# Reading an Antibody Interface on a MarR-Type Domain

## The target and its site

The target is an HTH marR-type domain-containing protein from an unclassified *Rhodococcus*; the sequence below may be one domain of it. MarR-type proteins are bacterial transcription regulators that bind DNA.

Every structure and every binding outcome described here comes from computation, not from a laboratory measurement.

Target sequence: MTQYTVLLTLSDVPDMSGAQLARSCGVTQQSMAGVLNGLHRKRLIARQQSDTHGRVVLSNITSEGSLVLGRALIDVERVERTLAGSFTPEEHAAFCDFLVRTSAVFTGDALD

The binder is an antibody Fv, numbered sequentially along each chain. Its starting sequences: VH: QVQLVQSGAEVKKPGASVKVSCKASGYTSTDYAIHWVRQAPGQGLEYMGWINPDNGRTNYAQKFQGRVTMTRDTSISTVYMEVRRLRSDDTAVYYCATPRRMRFVWGQGTLVTVSS VL: DIVMTQSPSSLSASVGDRVTITCRASQNIGHDLHWYQHEPGKAPKLLIYAADLLKGGVTSRFSGSGSGTDFTLTISTLQPEDFATYYCLQTFTTLYTFGGGTKVDIK

Co-folded model of the target and the binder:
Amino acid sequence: MTQYTVLLTLSDVPDMSGAQLARSCGVTQQSMAGVLNGLHRKRLIARQQSDTHGRVVLSNITSEGSLVLGRALIDVERVERTLAGSFTPEEHAAFCDFLVRTSAVFTGDALD
Amino acid sequence: QVQLVQSGAEVKKPGASVKVSCKASGYTSTDYAIHWVRQAPGQGLEYMGWINPDNGRTNYAQKFQGRVTMTRDTSISTVYMEVRRLRSDDTAVYYCATPRRMRFVWGQGTLVTVSS
Amino acid sequence: DIVMTQSPSSLSASVGDRVTITCRASQNIGHDLHWYQHEPGKAPKLLIYAADLLKGGVTSRFSGSGSGTDFTLTISTLQPEDFATYYCLQTFTTLYTFGGGTKVDIK
Repeated sequence: MTQYTVLLTLSDVPDMSGAQLARSCGVTQQSMAGVLNGLHRKRLIARQQSDTHGRVVLSNITSEGSLVLGRALIDVERVERTLAGSFTPEEHAAFCDFLVRTSAVFTGDALD
Repeated sequence: QVQLVQSGAEVKKPGASVKVSCKASGYTSTDYAIHWVRQAPGQGLEYMGWINPDNGRTNYAQKFQGRVTMTRDTSISTVYMEVRRLRSDDTAVYYCATPRRMRFVWGQGTLVTVSS
Repeated sequence: DIVMTQSPSSLSASVGDRVTITCRASQNIGHDLHWYQHEPGKAPKLLIYAADLLKGGVTSRFSGSGSGTDFTLTISTLQPEDFATYYCLQTFTTLYTFGGGTKVDIK
């Protein structure tokens, strides 16, 4: 279960509950709650209460989340073009997840 | 691979409504949002909004708020887009589309003609 | 909603010309900008995704550049089949937005 996978899902499908995300990713709601908390602390997702289901919290990707996800996808695709080959789906996801998990380190600007 | 198949062309009179279907097939997941886009003759592409087919939630572009309704039937992997109070400037080809990695996979389009 | 301002709205060009089309977003959208070619009666055709990545099977005459708010599509050497309308699309927010389009006509 990865932060990248959650961001990718939310970029394709807005307004998802923790239960829907857990089902989509094949994990427990408890495991998903940990991933969502991490993403929320980094401001990569927003959470809001559902208008129609008062106790249900819906997640959406934020502006920062979209930038981080887009950067990760672009970076990995450029590496694949340079290597003239493709990562397996698992390698691709792992690489993207590494870039998402370290985003504060990579996107934290260092004066060069 | 996902395919989106839309219902056939329709001719309507002003004031009527039209309901266009979009059926997803060829993929094992129904978790992807379905977006709707139209193009009137001689006009640009116009984004209408989306439906989350898993939970039925929708969001409509401001121009269409109040006139457009999107619904779904999960048992047949189908979403519907309805435009009410049709006017002649609603004549357009209507497309459903689903995003994949920030790209669309498009339905074939449905021509809706509104004429008296 | 994010506003996408595309320019020019139309242009006339000859085969062999270099064509440049721009889009400006009303807010920073990172690289979440895509370029489509559209011919009446067909579904839109993706040319460039994520601002500057050429879709497989698309001729390298097309290129994209930019990030943040300002984006450019370039056709290096215009061919007869390139006379069409071009659109940018932002997918940064949950409601997407097309630019107004650029019609490329024969001079």

The antibody sits on a mostly helical surface. One part is a loop running through Asp12, Pro14 and Asp15, with Arg23 nearby. Another is a helix offering Ser63, Ser66 and Leu67, continuing to Ile74, Glu77 and Arg78. The site therefore mixes acidic, basic and greasy patches. At the start, VH mainly covers the loop and VL mainly covers the helix.

Each step below tries one swap, or several together, on the best design so far, called the baseline. Try to guess each outcome before reading on.

## CDR-L1 and CDR-H3

VL Gln27, in CDR-L1, makes no steady contact with the target. Assess whether Q27L in VL is predicted to damage binding.

It isn't; predicted binding is stable, and the baseline stays as it was. Leu27 finds no steady contact either. Elsewhere, VH Tyr32 stops packing on Asp12 and VH Asn52 on Val13, without a visible cost. Trading a polar side chain for a greasy one probably matters little where neither meets the target.

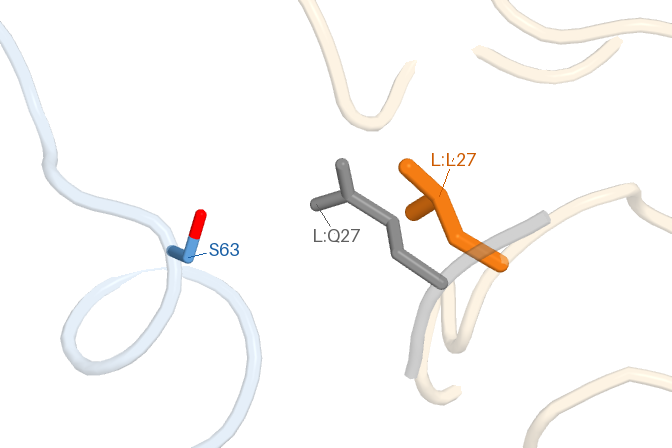
Close-up of Q27L in VL near target Ser63, with the old side chain gray, the new one orange and the target's residues blue. Dashes in these pictures mark polar contacts in a single prediction; a bond that most other predictions lack is treated as absent in the text.

VH Arg100, in CDR-H3, lightly touches the target's Asp12. Is R100Y in VH expected to increase the affinity of the binder for the target?

No; a large decrease is expected, so the swap is dropped. The model doesn't settle on a pose for Tyr100, leaving no new contacts to read. A likely reason is charge: arginine is positive and suits an acidic neighbor, while tyrosine is neutral.

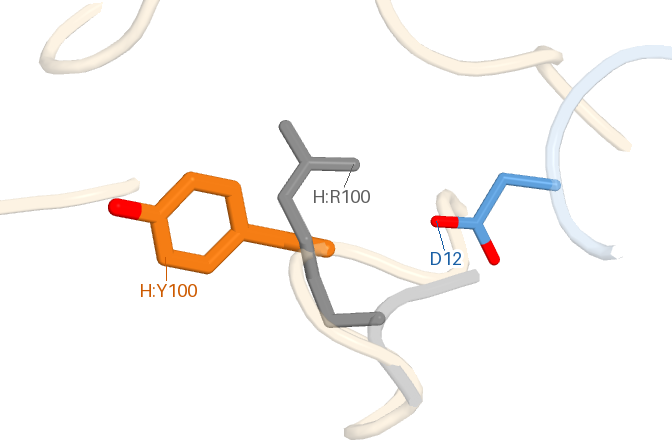
Close-up of R100Y in VH, laid onto the earlier design's pose, with target Asp12.

The next step combines R101N in VH with I29V and G30Y in VL. VH Arg101, in CDR-H3, brushes the target's Tyr4, Asp12 and His92; VL Ile29 and Gly30, in CDR-L1, each graze Leu67. Relative to the baseline, is this variant predicted to be a tighter or a looser binder?

Much looser, by prediction, and the baseline is kept. None of the new side chains has a reliable modelled position. The swaps arrive together, so the loss can't be pinned on any one of them.

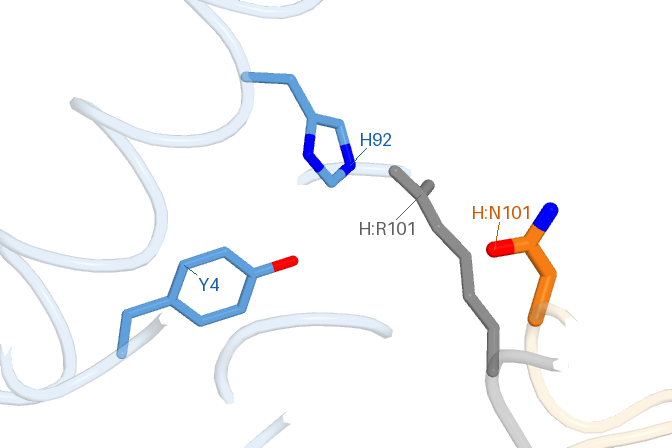
Close-up of R101N in VH, laid onto the earlier design's pose, with target Tyr4 and His92.

Now VH Arg101 changes alone, to proline, from the same light contacts with Tyr4, Asp12 and His92. Is this binder predicted to be a worse binder after R101P than the baseline is?

Yes, it is predicted to bind far worse, and the swap isn't kept. Pro101 has no dependable pose. This time the loss belongs to position 101 itself. Proline lacks arginine's positive charge, which probably matters beside Asp12.

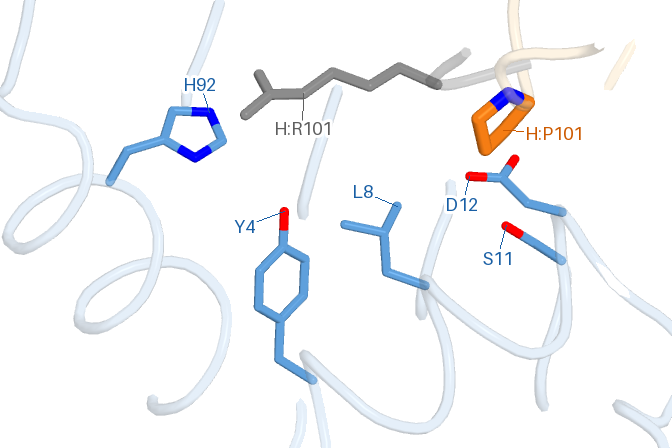
Close-up of R101P in VH, laid onto the earlier design's pose, with target Tyr4, Leu8, Ser11, Asp12 and His92.

## CDR-L3, CDR-H2 and their neighbors

VL Phe92, in CDR-L3, packs against the target's Ser63, Ser66 and Leu67. Would F92M in VL hurt how this binder sticks to the target?

Yes, it's predicted to hurt, plainly though not drastically, and Phe92 stays. The model gives no trustworthy placement for Met92. Since methionine is also greasy, greasiness alone may not be enough here; the aromatic ring probably contributes.

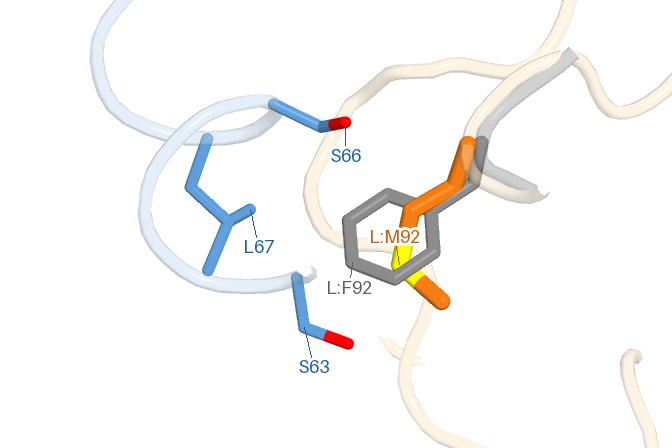
Close-up of F92M in VL, laid onto the earlier design's pose, with target Ser63, Ser66 and Leu67.

VH Pro53, in CDR-H2, has no steady contact with the target. Sort P53F in VH into one of three bins: predicted stronger binder, weaker binder, or no change.

Stronger binder, by prediction, and the swap joins the baseline. Yet Phe53 makes no steady contact of its own. Around it, VH Trp50 now packs on Asp15 and VH Asn55 hydrogen-bonds to Gln20. In exchange, VH Tyr32 and Ala33 lose their contacts with Asp12, and VH Asn52 loses Val13. These mixed changes don't explain the gain.

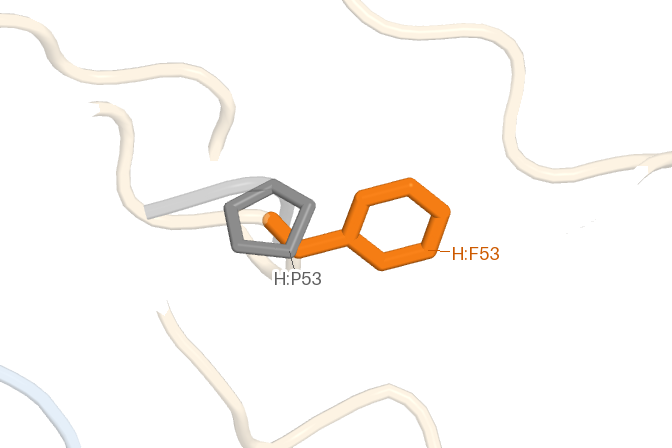
Close-up of P53F in VH, with no target residue close enough to be drawn.

VL Asp32, in CDR-L1, packs on the target's Ser63 in the new baseline. Assess whether D32E in VL is predicted to damage binding to the target.

It is; predicted binding suffers badly, and Asp32 is retained. Glu32 has no settled pose. The charge is unchanged, so the likely culprit is size: glutamate is longer, and this spot may not have room for it.

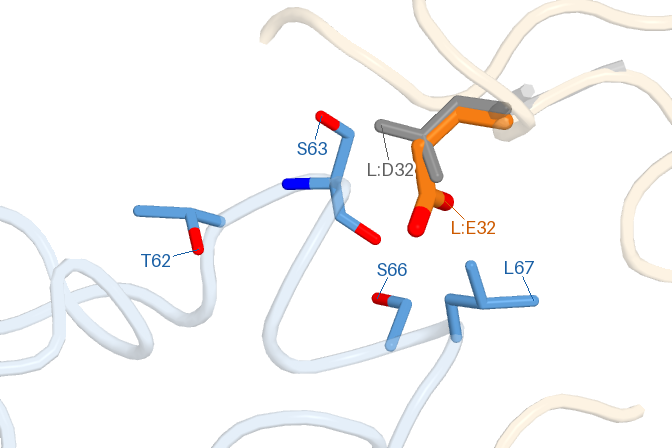
Close-up of D32E in VL, laid onto the earlier design's pose, with target Thr62, Ser63, Ser66 and Leu67.

This step joins T30S in VH with F92W and T94P in VL. VH Thr30, in CDR-H1, has no steady contact; VL Phe92 packs on Ser63; VL Thr94, also in CDR-L3, lightly touches Pro14 and Asn60. Is the combination expected to increase the affinity of the binder for the target?

No; a decrease is expected, and the baseline stands. Trp92 actually looks busy: it packs on Ser63, Ser66 and Leu67, hydrogen-bonds to Ser63, and adds a backbone hydrogen bond to Ser66. VH Met102 and VL Tyr49 also gain hydrogen bonds, to Asp12 and Glu77. Ser30 only grazes Arg23, and Pro94 has no steady contact. The contacts don't explain the loss, and no single swap can be blamed.

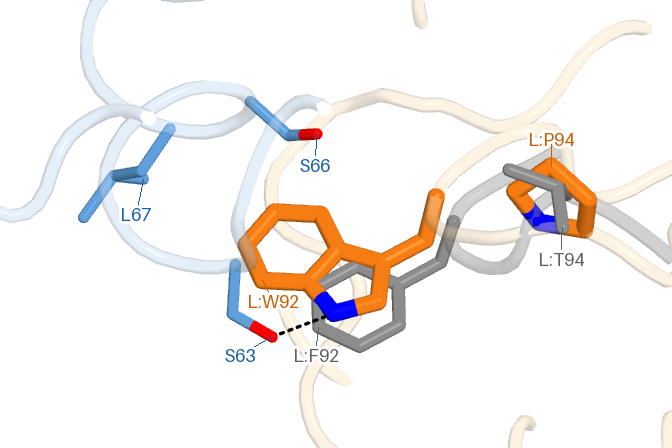
Close-up of F92W and T94P in VL, with the old binder laid onto the new pose, and target Ser63, Ser66 and Leu67.

VH Arg57, in CDR-H2, packs on the target's Asp15 and Leu58, forms a salt bridge with Asp15 and hydrogen-bonds to Ser50. Relative to the baseline, is the R57T variant predicted to be a tighter or a looser binder?

Much looser, by prediction, so Arg57 remains. Thr57 makes no steady contact, and VH Asn55 also loses its hydrogen bond to Gln20. Threonine is short and uncharged, so it can't replace the salt bridge to Asp15, which probably accounts for much of the loss.

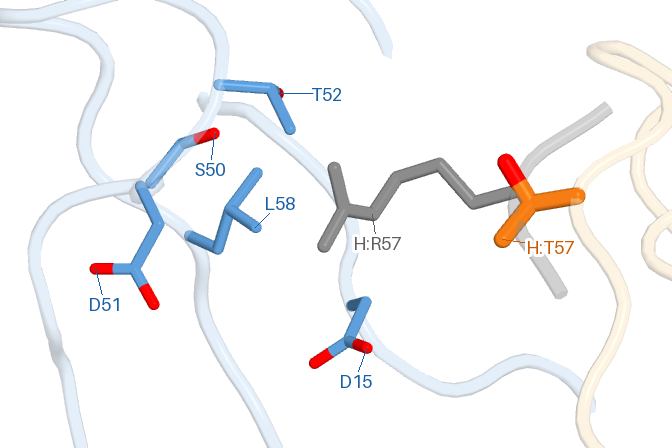
Close-up of R57T in VH, with target Asp15, Ser50, Asp51, Thr52 and Leu58.

Next come N55D and R101G in VH with A50R in VL. VH Asn55, in CDR-H2, hydrogen-bonds to the backbone of Asp15 and to Gln20; VH Arg101 makes a backbone hydrogen bond to Asp12; VL Ala50, in CDR-L2, lightly touches Leu67. Is this binder predicted to be worse after these swaps than the baseline is?

Yes, it is predicted to bind far worse, and none of the swaps is kept. No new side chain has a reliable pose. Asp55 would put a negative charge near Asp15, a plausible problem, but the step doesn't separate it from the other two.

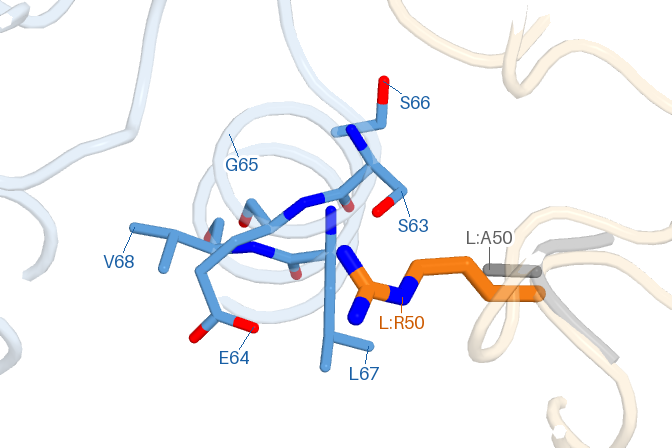
Close-up of A50R in VL, laid onto the earlier design's pose, with target Ser63, Glu64, Gly65, Ser66, Leu67 and Val68.

## CDR-L3, CDR-H3 and the helix beyond

VL Tyr96, in CDR-L3, has no steady contact with the target. Would Y96R in VL hurt how this binder sticks to the target?

No, it's predicted to help, and Arg96 enters the baseline. Its side chain hydrogen-bonds to the backbone of Ser11. Nearby, VH Arg101 now forms salt bridges with Glu77 and Glu80, and VH Met102 gains a backbone hydrogen bond to Asp12. Arginine's long, polar side chain probably finds a partner that tyrosine didn't.

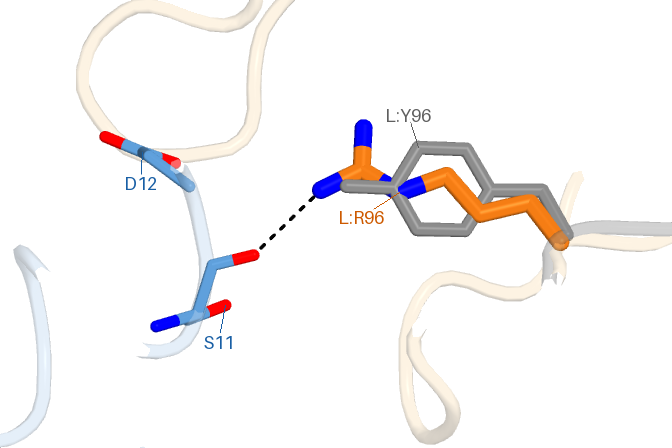
Close-up of Y96R in VL, with the old binder laid onto the new pose, and target Ser11 and Asp12.

Here A33D and R57Y in VH meet L53F in VL. VH Ala33, in CDR-H1, packs on Val13; VH Arg57 packs on Asp15 and Leu58 and keeps its salt bridge with Asp15; VL Leu53, in CDR-L2, packs on Glu77. Sort the combination into one of three bins: predicted stronger binder, weaker binder, or no change.

Weaker binder, by a large predicted margin, and the baseline is unchanged. The new side chains have no dependable poses. Losing Arg57's positive charge is a reasonable suspect, since threonine there also did badly, but the other swaps may share the blame.

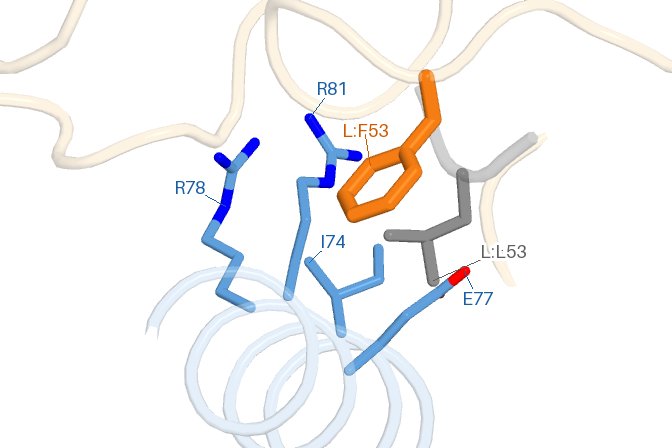
Close-up of L53F in VL, with target Ile74, Glu77, Arg78 and Arg81.

This step pairs P99S in VH with D32N and L53M in VL. VH Pro99, in CDR-H3, packs on Asp12; VL Asp32 lightly touches Ser66 and Gly70; VL Leu53 packs on Glu77. Assess whether the combination is predicted to damage binding to the target.

It isn't; predicted binding improves, and all three swaps are carried forward. Ser99 still packs on Asp12 and adds a hydrogen bond to it. Asn32 hydrogen-bonds to the backbone of Ser66, and Met53 packs on Ile74, Glu77, Arg78 and Arg81. VH Asn55 loses its bond to Gln20. Each new side chain offers a plausible benefit, but their shares can't be separated.

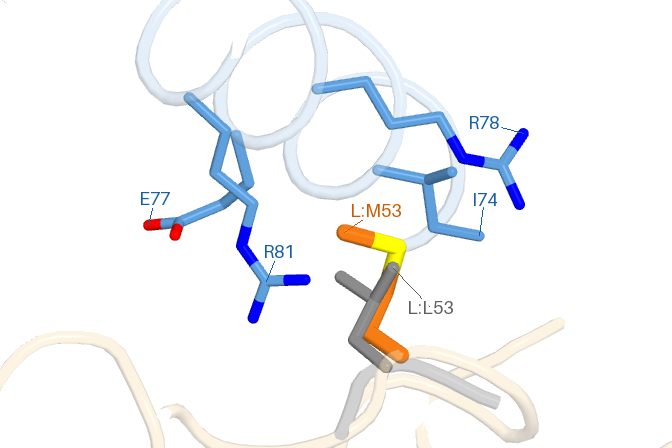
Close-up of L53M in VL, with target Ile74, Glu77, Arg78 and Arg81.

Now S99D in VH is combined with I29D and G56L in VL. VH Ser99 packs on and hydrogen-bonds to Asp12; VL Ile29 grazes Leu67; VL Gly56, in CDR-L2, grazes Arg81. Is the combination expected to increase the affinity of the binder for the target?

No; a large decrease is expected, and the swaps are set aside. Asp99 sits close to Asp12, negative beside negative, and that repulsion is a likely contributor, though not an isolated one. Asp29 still only grazes Leu67, and Leu56 has no steady contact. VH Arg101 loses its salt bridges with Glu77 and Glu80, and VH Asp31 loses its own with Arg23, despite a few small gains around CDR-H1 and CDR-H2.

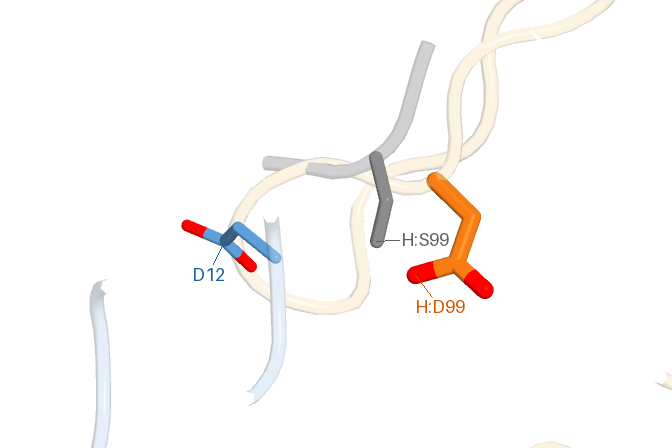
Close-up of S99D in VH, with target Asp12.

## CDR-H1, CDR-L2 and CDR-L1

VH Thr30, in CDR-H1, lightly touches the target's Arg23. Relative to the baseline, is the T30I variant predicted to be a tighter or a looser binder?

Neither; predicted affinity matches the baseline, which keeps Thr30. Ile30 touches Arg23 just as lightly. With so little contact, the change from polar to greasy probably has little to act on.

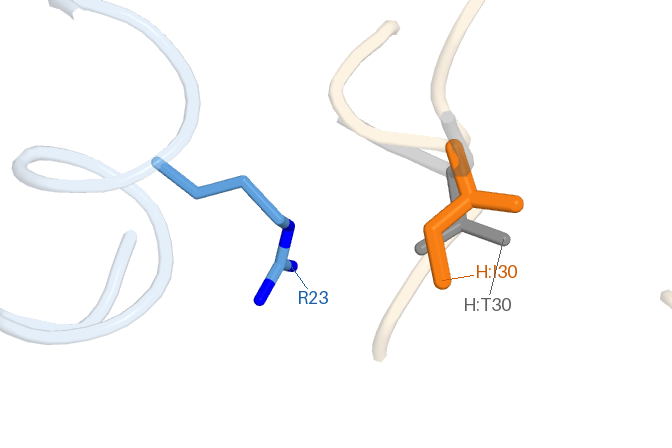
Close-up of T30I in VH, with target Arg23.

VL Ala50, in CDR-L2, packs on the target's Ile74. Is this binder predicted to be a worse binder after A50F than the baseline is?

Yes, it is predicted to bind worse, so Ala50 stays. Phe50 touches more of the greasy surface, packing on Gly70, Leu73 and Ile74, and VH Met102 now packs on Ser11. The added contact doesn't pay off; the ring's bulk may cost more than it earns, though the contacts don't show how.

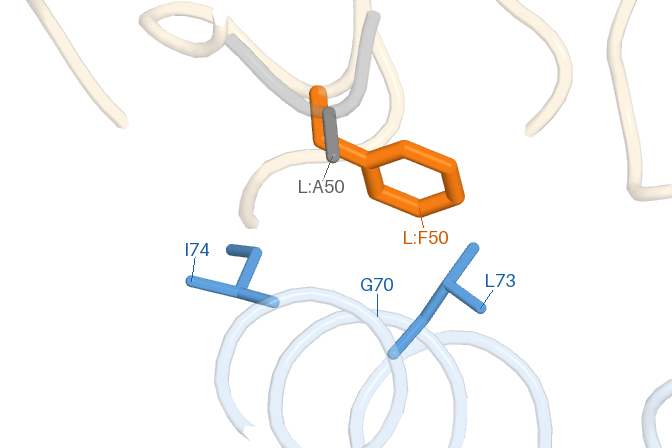
Close-up of A50F in VL, with target Gly70, Leu73 and Ile74.

VL Gly30, in CDR-L1, lightly touches Leu67. Would G30S in VL hurt how this binder sticks to the target?

No, likely no real effect is predicted, and the baseline keeps Gly30. Ser30 packs more firmly on Leu67, while VL Ala50 shifts from Ile74 to Leu73. Serine is nearly as small as glycine, so a modest effect is unsurprising.

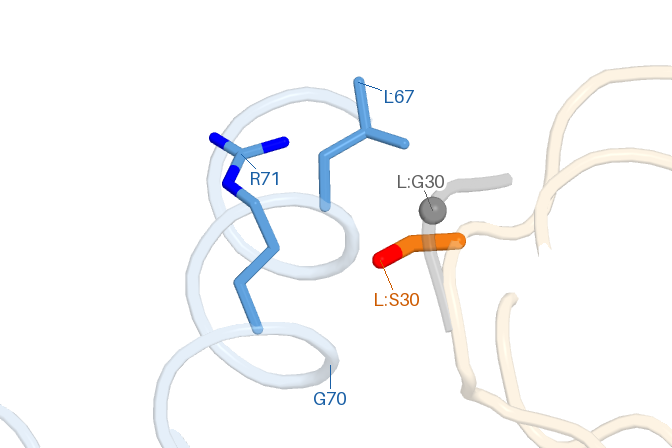
Close-up of G30S in VL, with target Leu67, Gly70 and Arg71.

## The final design

The best design carries P53F and P99S in VH, with D32N, L53M and Y96R in VL. It is predicted to bind far better than the start.

Final sequences: VH: QVQLVQSGAEVKKPGASVKVSCKASGYTSTDYAIHWVRQAPGQGLEYMGWINFDNGRTNYAQKFQGRVTMTRDTSISTVYMEVRRLRSDDTAVYYCATSRRMRFVWGQGTLVTVSS VL: DIVMTQSPSSLSASVGDRVTITCRASQNIGHNLHWYQHEPGKAPKLLIYAADMLKGGVTSRFSGSGSGTDFTLTISTLQPEDFATYYCLQTFTTLRTFGGGTKVDIK

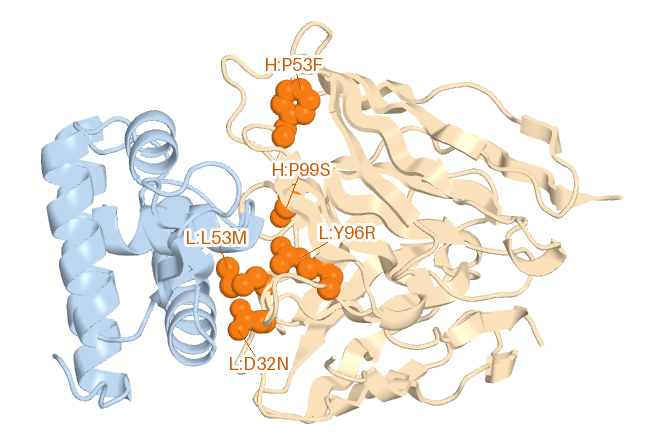
The whole final complex, with the target pale blue, the binder pale orange, and the side chains that differ from the start shown as orange spheres.

## What this target wants from a binder

The predictions favor positive charge from VH against the target's acidic residues. Arg57 pairs with Asp15, and Arg101 with Glu77 and Glu80; replacing either alone is predicted to be very costly. Arg100 also looks worth keeping. At VH 99, a small polar serine appears in an improving combination, while aspartate appears in a failing one, so negative charge facing Asp12 is best avoided.

On VL, position 92 favors phenylalanine: methionine is predicted to be worse, and tryptophan comes only within a losing group. Position 96 favors arginine, which reaches Ser11. Position 32 disfavors the longer glutamate, while asparagine belongs to an improving group. So does Met53, which spreads across Ile74, Glu77, Arg78 and Arg81. Position 50 favors a small residue, since phenylalanine adds contact but is predicted to weaken binding.

VH Phe53 is a reminder that a predicted gain can come without a visible contact. VL 27, VL 30 and VH 30 tolerate the single swaps tried, so they look like poor places to seek large gains. More contact isn't always better: the predictions favor matched charge and fitting size over sheer bulk.